# Mutational analysis of a minibinder against a CarD-like protein

A tyrosine on a strand of the target, a CarD-like protein, offers the binder both an aromatic ring to lean on and a backbone to pair with. The binder is a 79-residue miniprotein.

Target sequence: MFQINDLVVYGKNGVCSVKGIGTLSLINNDRIYYTLVPVYNKEEIIYAPVENGRIVMREVISREDAKELIDIFPDLEETVVADERDRENCYKQTLLGCNCEKLASMIKTIYNRKCKRISEGKKVTVVDEKYFRQAEEQLFGELAFALDVDKTKISEMISERF

Starting binder: NLAGDFDPNDPDVRLARTIRIMGDSPPSDAKVKLYEIERRGRRPYVIEIPTDVPDADAVASSLARQAERAGIPYRIIRA

That tyrosine is target Y47. The binder's first strand and the following loop pair with the backbone of target E43, I45 and Y47, while its helix covers target L26 and I27. All structures and binding effects here are computed and await experimental testing. Each variant derives from the best design so far, called the parent.

(1) Binder A16->V enlarges a first-strand residue that only grazes target E43. The predicted effect on affinity is beneficial, and this variant becomes the parent. The contact with E43 stays marginal, so the gain may reflect valine's preference for strands.

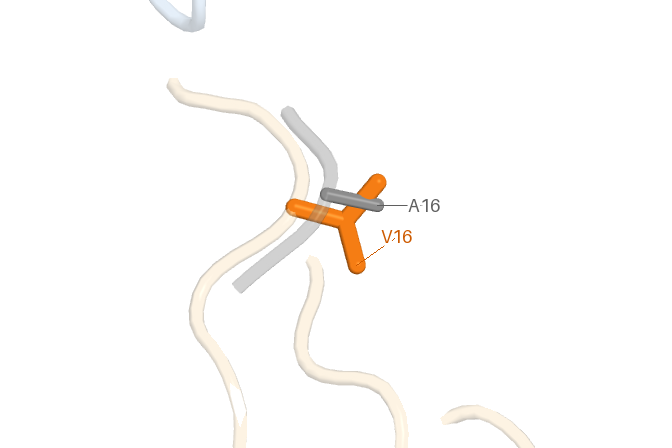
A16->V, with the old side chain gray and the new one orange; target residues, blue in other close-ups, are too distant to draw. Here and below, any dashes link polar atoms that lie close in one sampled model; the text counts only contacts that most of the models share.

(2) Binder Q66->A shortens a helix residue in faint contact with target L26. The computed verdict is inconsequential, and the parent is retained. Alanine has no lasting target contact, while binder S62 gains hydrogen bonding to the target backbone around L26, which may compensate.

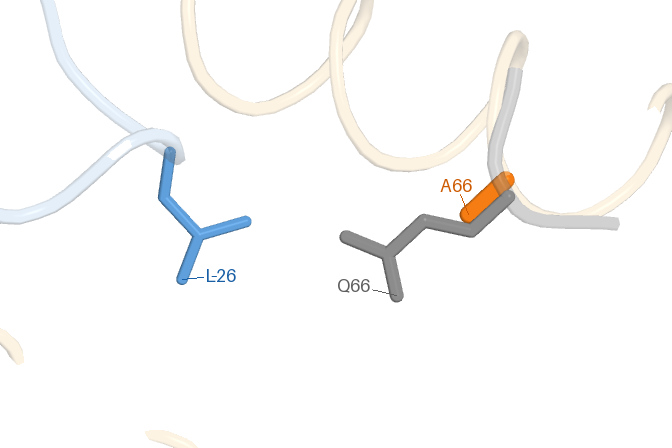
Q66->A beside target L26.

(3) Binder I19->V trims a first-strand side chain resting on target Y47. The modelled hold on the target is looser, so isoleucine stays. Valine still meets Y47, but the binder helix loses hydrogen bonds to the backbone of target L26 and N28, suggesting that the smaller residue alters how the helix sits.

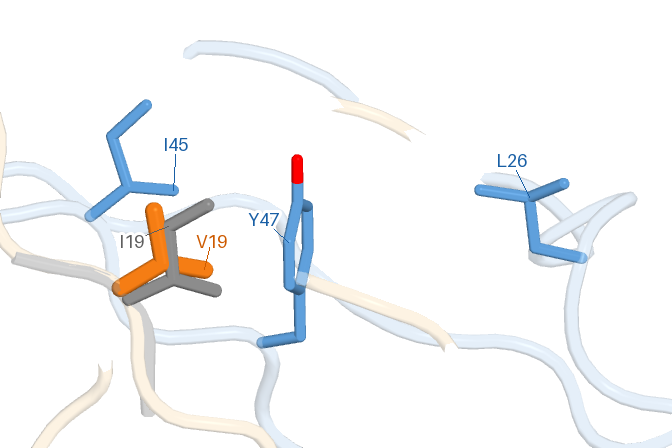
I19->V with target L26, I45 and Y47.

(4) Binder S25->A removes a loop hydroxyl at the fringe of target R54. Compared with the parent, the variant shows no real change in predicted affinity and is set aside. Alanine makes no persistent contact, implying that the hydroxyl contributes little.

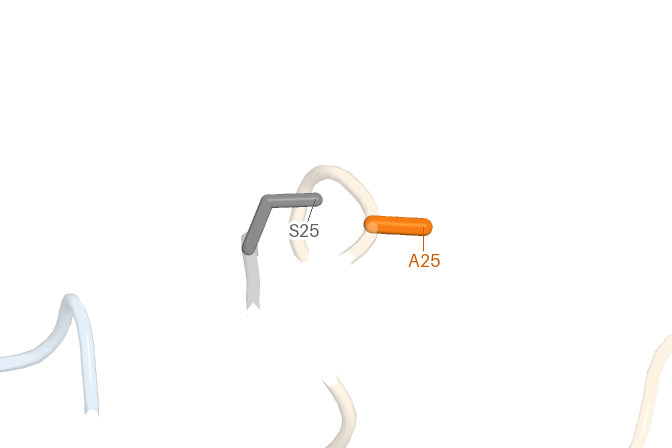
S25->A, with the old binder overlaid on the new pose and no target residue in range.

(5) Binder L63->M replaces a helix leucine lying against target L26. Following the mutation, computed binding is essentially unaltered, and leucine is kept. Methionine only brushes L26, so close packing from this position appears dispensable in this parent.

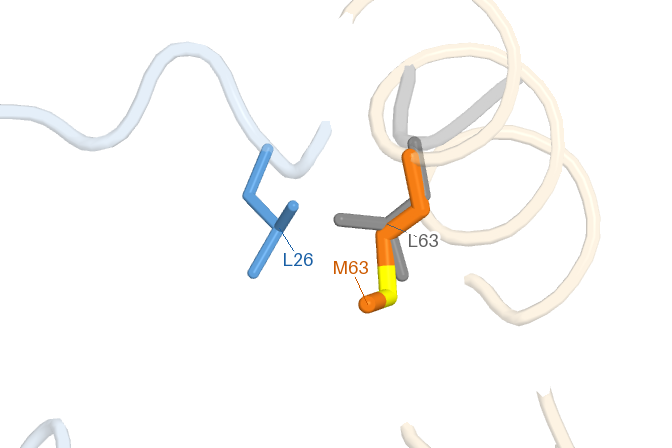
L63->M beside target L26.

(6) Binder M22->W alters the loop residue nestled among target Y10, I46, Y47 and A48. With tryptophan, the binder is predicted to grip the target far worse, and the mutation is dropped. Backbone pairing with Y47 and packing against Y10 and I46 survive, but packing against Y47 and A48 is lost. The rigid indole probably cannot follow a surface that flexible methionine fits.

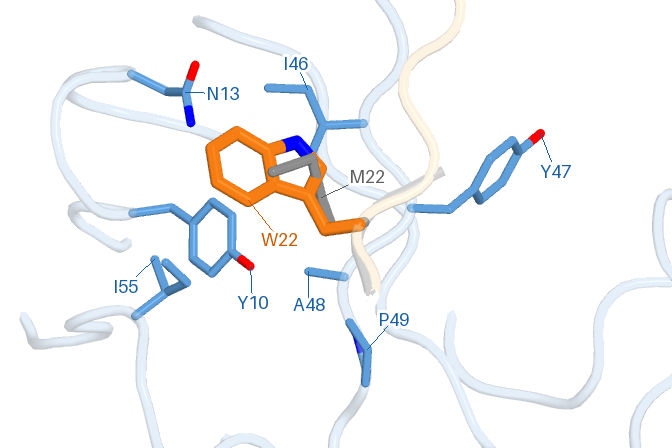
M22->W among target Y10, I46, Y47, A48 and their neighbours.

(7) Binder I19->F places an aromatic ring where isoleucine meets target Y47. The expected effect on affinity is detrimental, and the parent stands. Phenylalanine reaches target L26 and I45 as well as Y47, yet binder T18 loses its packing against target E44. Together with the valine result, this suggests that position 19 depends on isoleucine's particular size and shape.

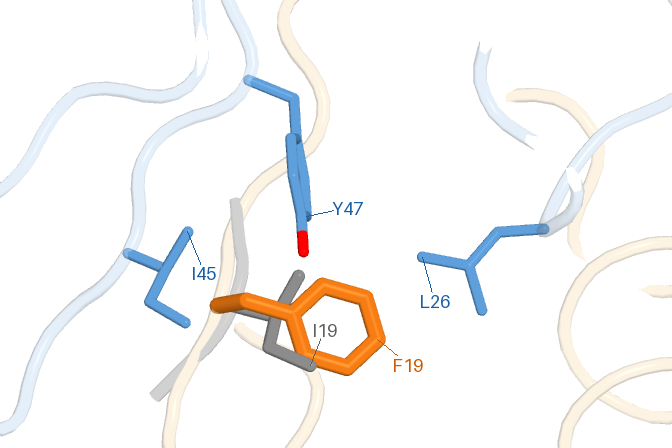
I19->F with target L26, I45 and Y47.

(8) Binder S25->L puts a larger, hydrophobic residue at the loop position that skims target R54. The change is predicted to be inconsequential and is not carried forward. Leucine also only skims R54, which, like the alanine result, points to a peripheral position.

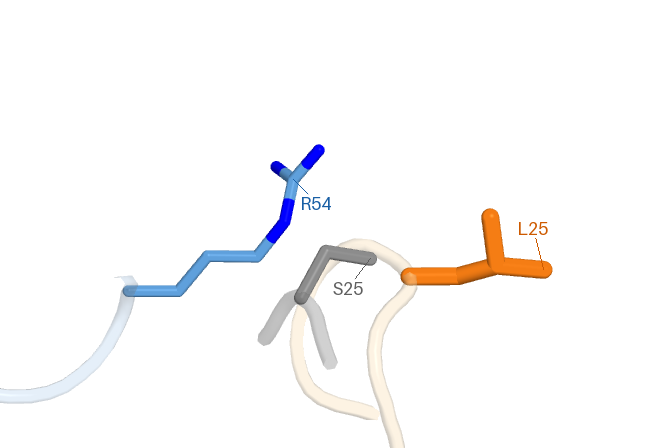
S25->L near target R54.

(9) Binder V59->A shrinks a helix residue that presses on target L26 and shares a backbone hydrogen bond with it. The modelled hold is tighter, making this variant the parent. Alanine touches target L26 and I27 only lightly, and binder M22 and D55 give up some contact. However, binder R20 gains packing against target E44 and I46, and the backbone of binder G23 bonds to target R54. Less bulk under the helix may let the strand and loop settle closer.

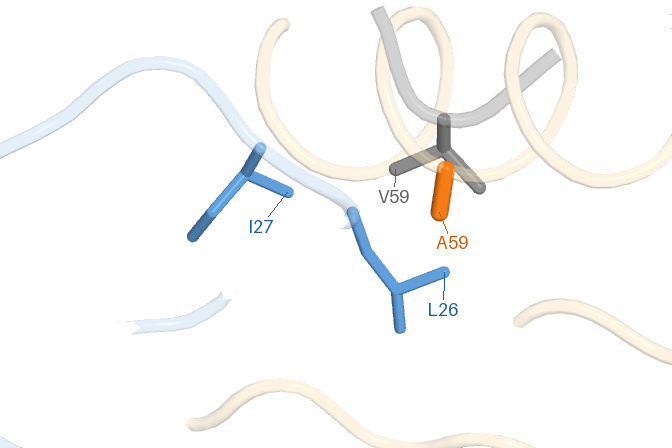
V59->A facing target L26 and I27.

(10) Binder P44->S replaces a third-strand proline that has no stable target contact. Relative to the parent, the variant shows a gain in predicted affinity and is adopted. Serine makes no such contact either, so the interface does not explain the result. Removing proline may ease strain in the binder's sheet.

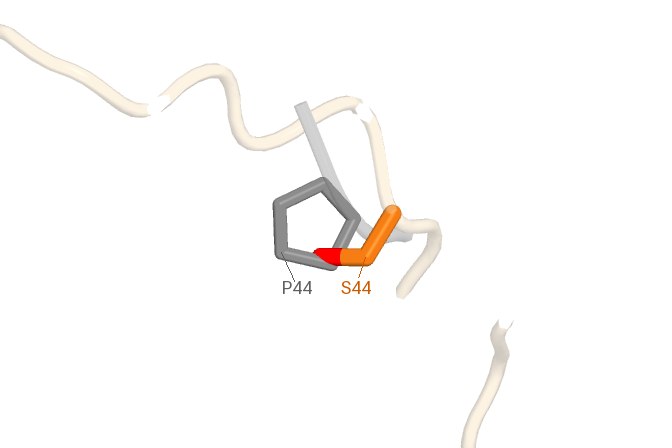
P44->S, with no target residue near enough to draw.

(11) Binder P27->D introduces a charge at a loop position that does not engage the target. Following the mutation, computed binding is reduced, and proline stays. Aspartate finds no partner. Binder P26 now meets target I55 and L96, but binder G23 loses its hydrogen bonds to target N52 and R54. Proline plausibly holds the loop in the shape those bonds need.

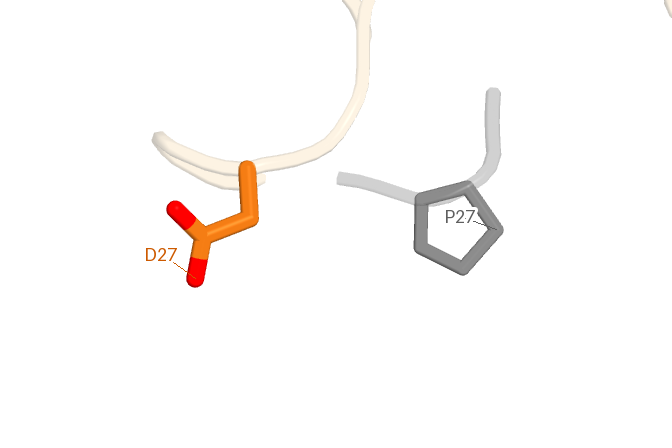
P27->D, with the old binder overlaid on the new pose and no target residue in range.

(12) Binder Q66->A again removes the glutamine that grazes target L26, now in a parent that has acquired A59 and S44. This binder is expected to grip the target far worse, so glutamine is retained. Alanine makes no steady contact, and binder I19, I21 and G23 lose contacts with target L26, Y33 and N52, respectively. The contrast with variant 2 suggests that the role of Q66 depends on the surrounding sequence, perhaps through the seating of the helix.

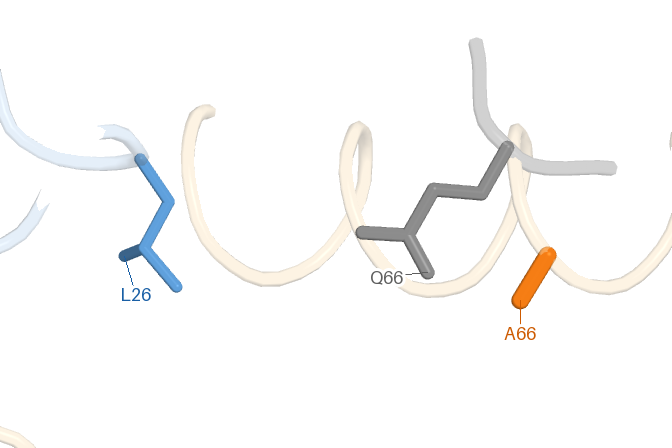
Q66->A shown with target L26.

(13) Binder T18->S removes a methyl group from a strand residue that lies against target E44 and pairs with the backbone of E43 and I45. The predicted effect is strongly detrimental, and the variant is discarded. Serine keeps the pairing, but both it and binder R20 lose packing against E44. Threonine's branched side chain probably supplies contact while also steadying the strand.

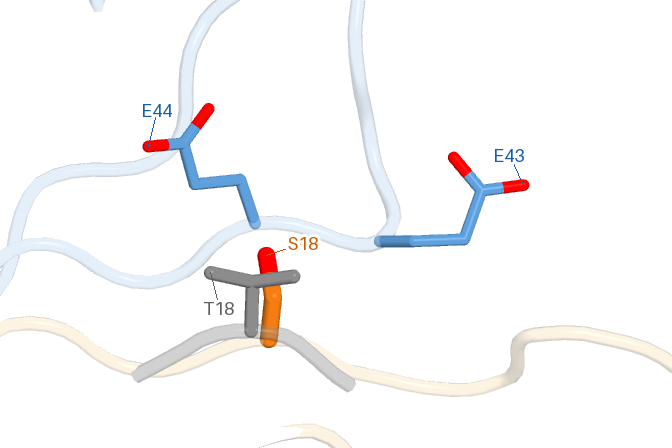
T18->S with target E43 and E44.

(14) Binder S62->V swaps a small polar helix residue resting on target L26 for a branched hydrophobic one. The computed verdict is a large loss, and serine stays. Valine scarcely reaches L26, binder I19 also loses L26, and binder G23 loses its bond to target N52. Branching near the backbone may suit this helix face poorly, consistent with variant 9.

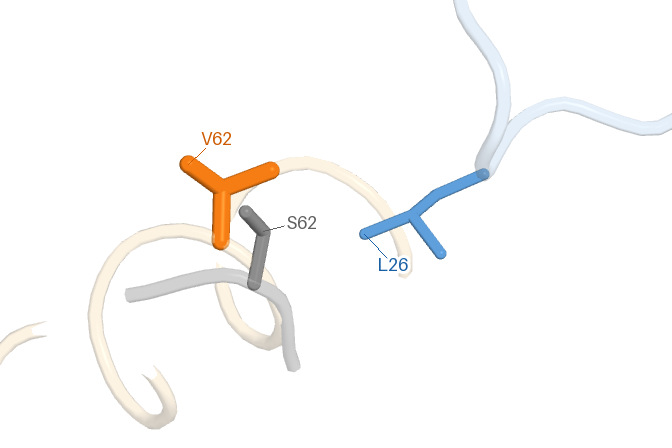
S62->V beside target L26, with the old binder overlaid on the new pose.

(15) Binder A58->K lengthens a helix residue sitting against target I27. The modelled hold is neither tighter nor looser, and the parent is unchanged. Lysine keeps the I27 contact, presumably through its aliphatic stem, and gains no charged partner.

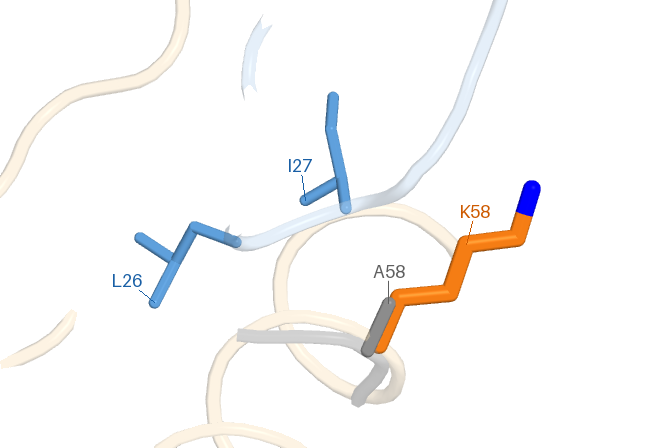
A58->K with target L26 and I27.

(16) Binder P50->F replaces a loop proline with no sustained target contact. Compared with the parent, the variant shows higher predicted affinity and is kept. Phenylalanine does not engage the target either, and binder I19 loses contact with target L26. The contacts leave the gain unexplained, though an effect on the binder's own fold is possible.

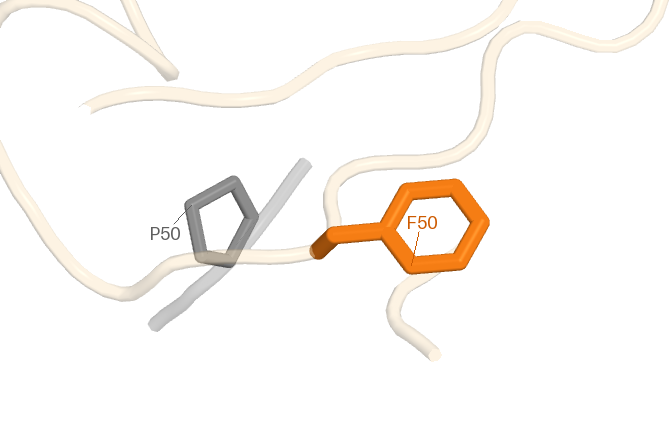
P50->F, with no target residue close enough to show.

Variant 16 is the best design overall. It carries A16->V, P44->S, P50->F and V59->A, and is predicted to bind far better than the starting binder, with a confidently modelled interface.

Final binder: NLAGDFDPNDPDVRLVRTIRIMGDSPPSDAKVKLYEIERRGRRSYVIEIFTDVPDADAAASSLARQAERAGIPYRIIRA

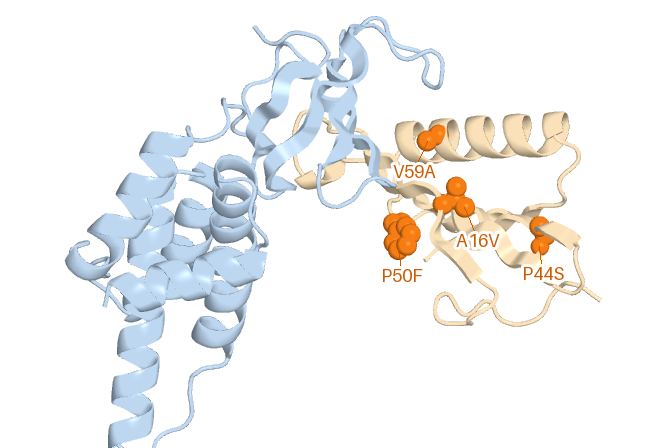
The final complex, with the target pale blue, the binder pale orange and the side chains that differ from the start as orange spheres.

For this target, the predictions favor a binder strand paired with target E43, I45 and Y47. Along it they prefer valine to alanine at binder position 16, threonine at 18 and isoleucine at 19, followed by flexible methionine at 22 against target Y10, I46 and A48. Other contacts in the final model were not probed by mutation. Binder R20 forms a salt bridge with target E44 and a hydrogen bond with N13, and binder I21 lies against target I27, Y33 and Y47. The acidic binder residues D24 and D29 pair with target R31 and R54.

Over target L26 and I27, the predictions favor small residues at binder positions 59 and 62, with Q66 preserved alongside them. Binder positions 25, 58 and 63 tolerate the substitutions tried. Away from the contacts, proline is preferred at 27, whereas serine at 44 and phenylalanine at 50 improve on it. The models argue against tryptophan at 22, a smaller or aromatic residue at 19, serine at 18 and valine at 62.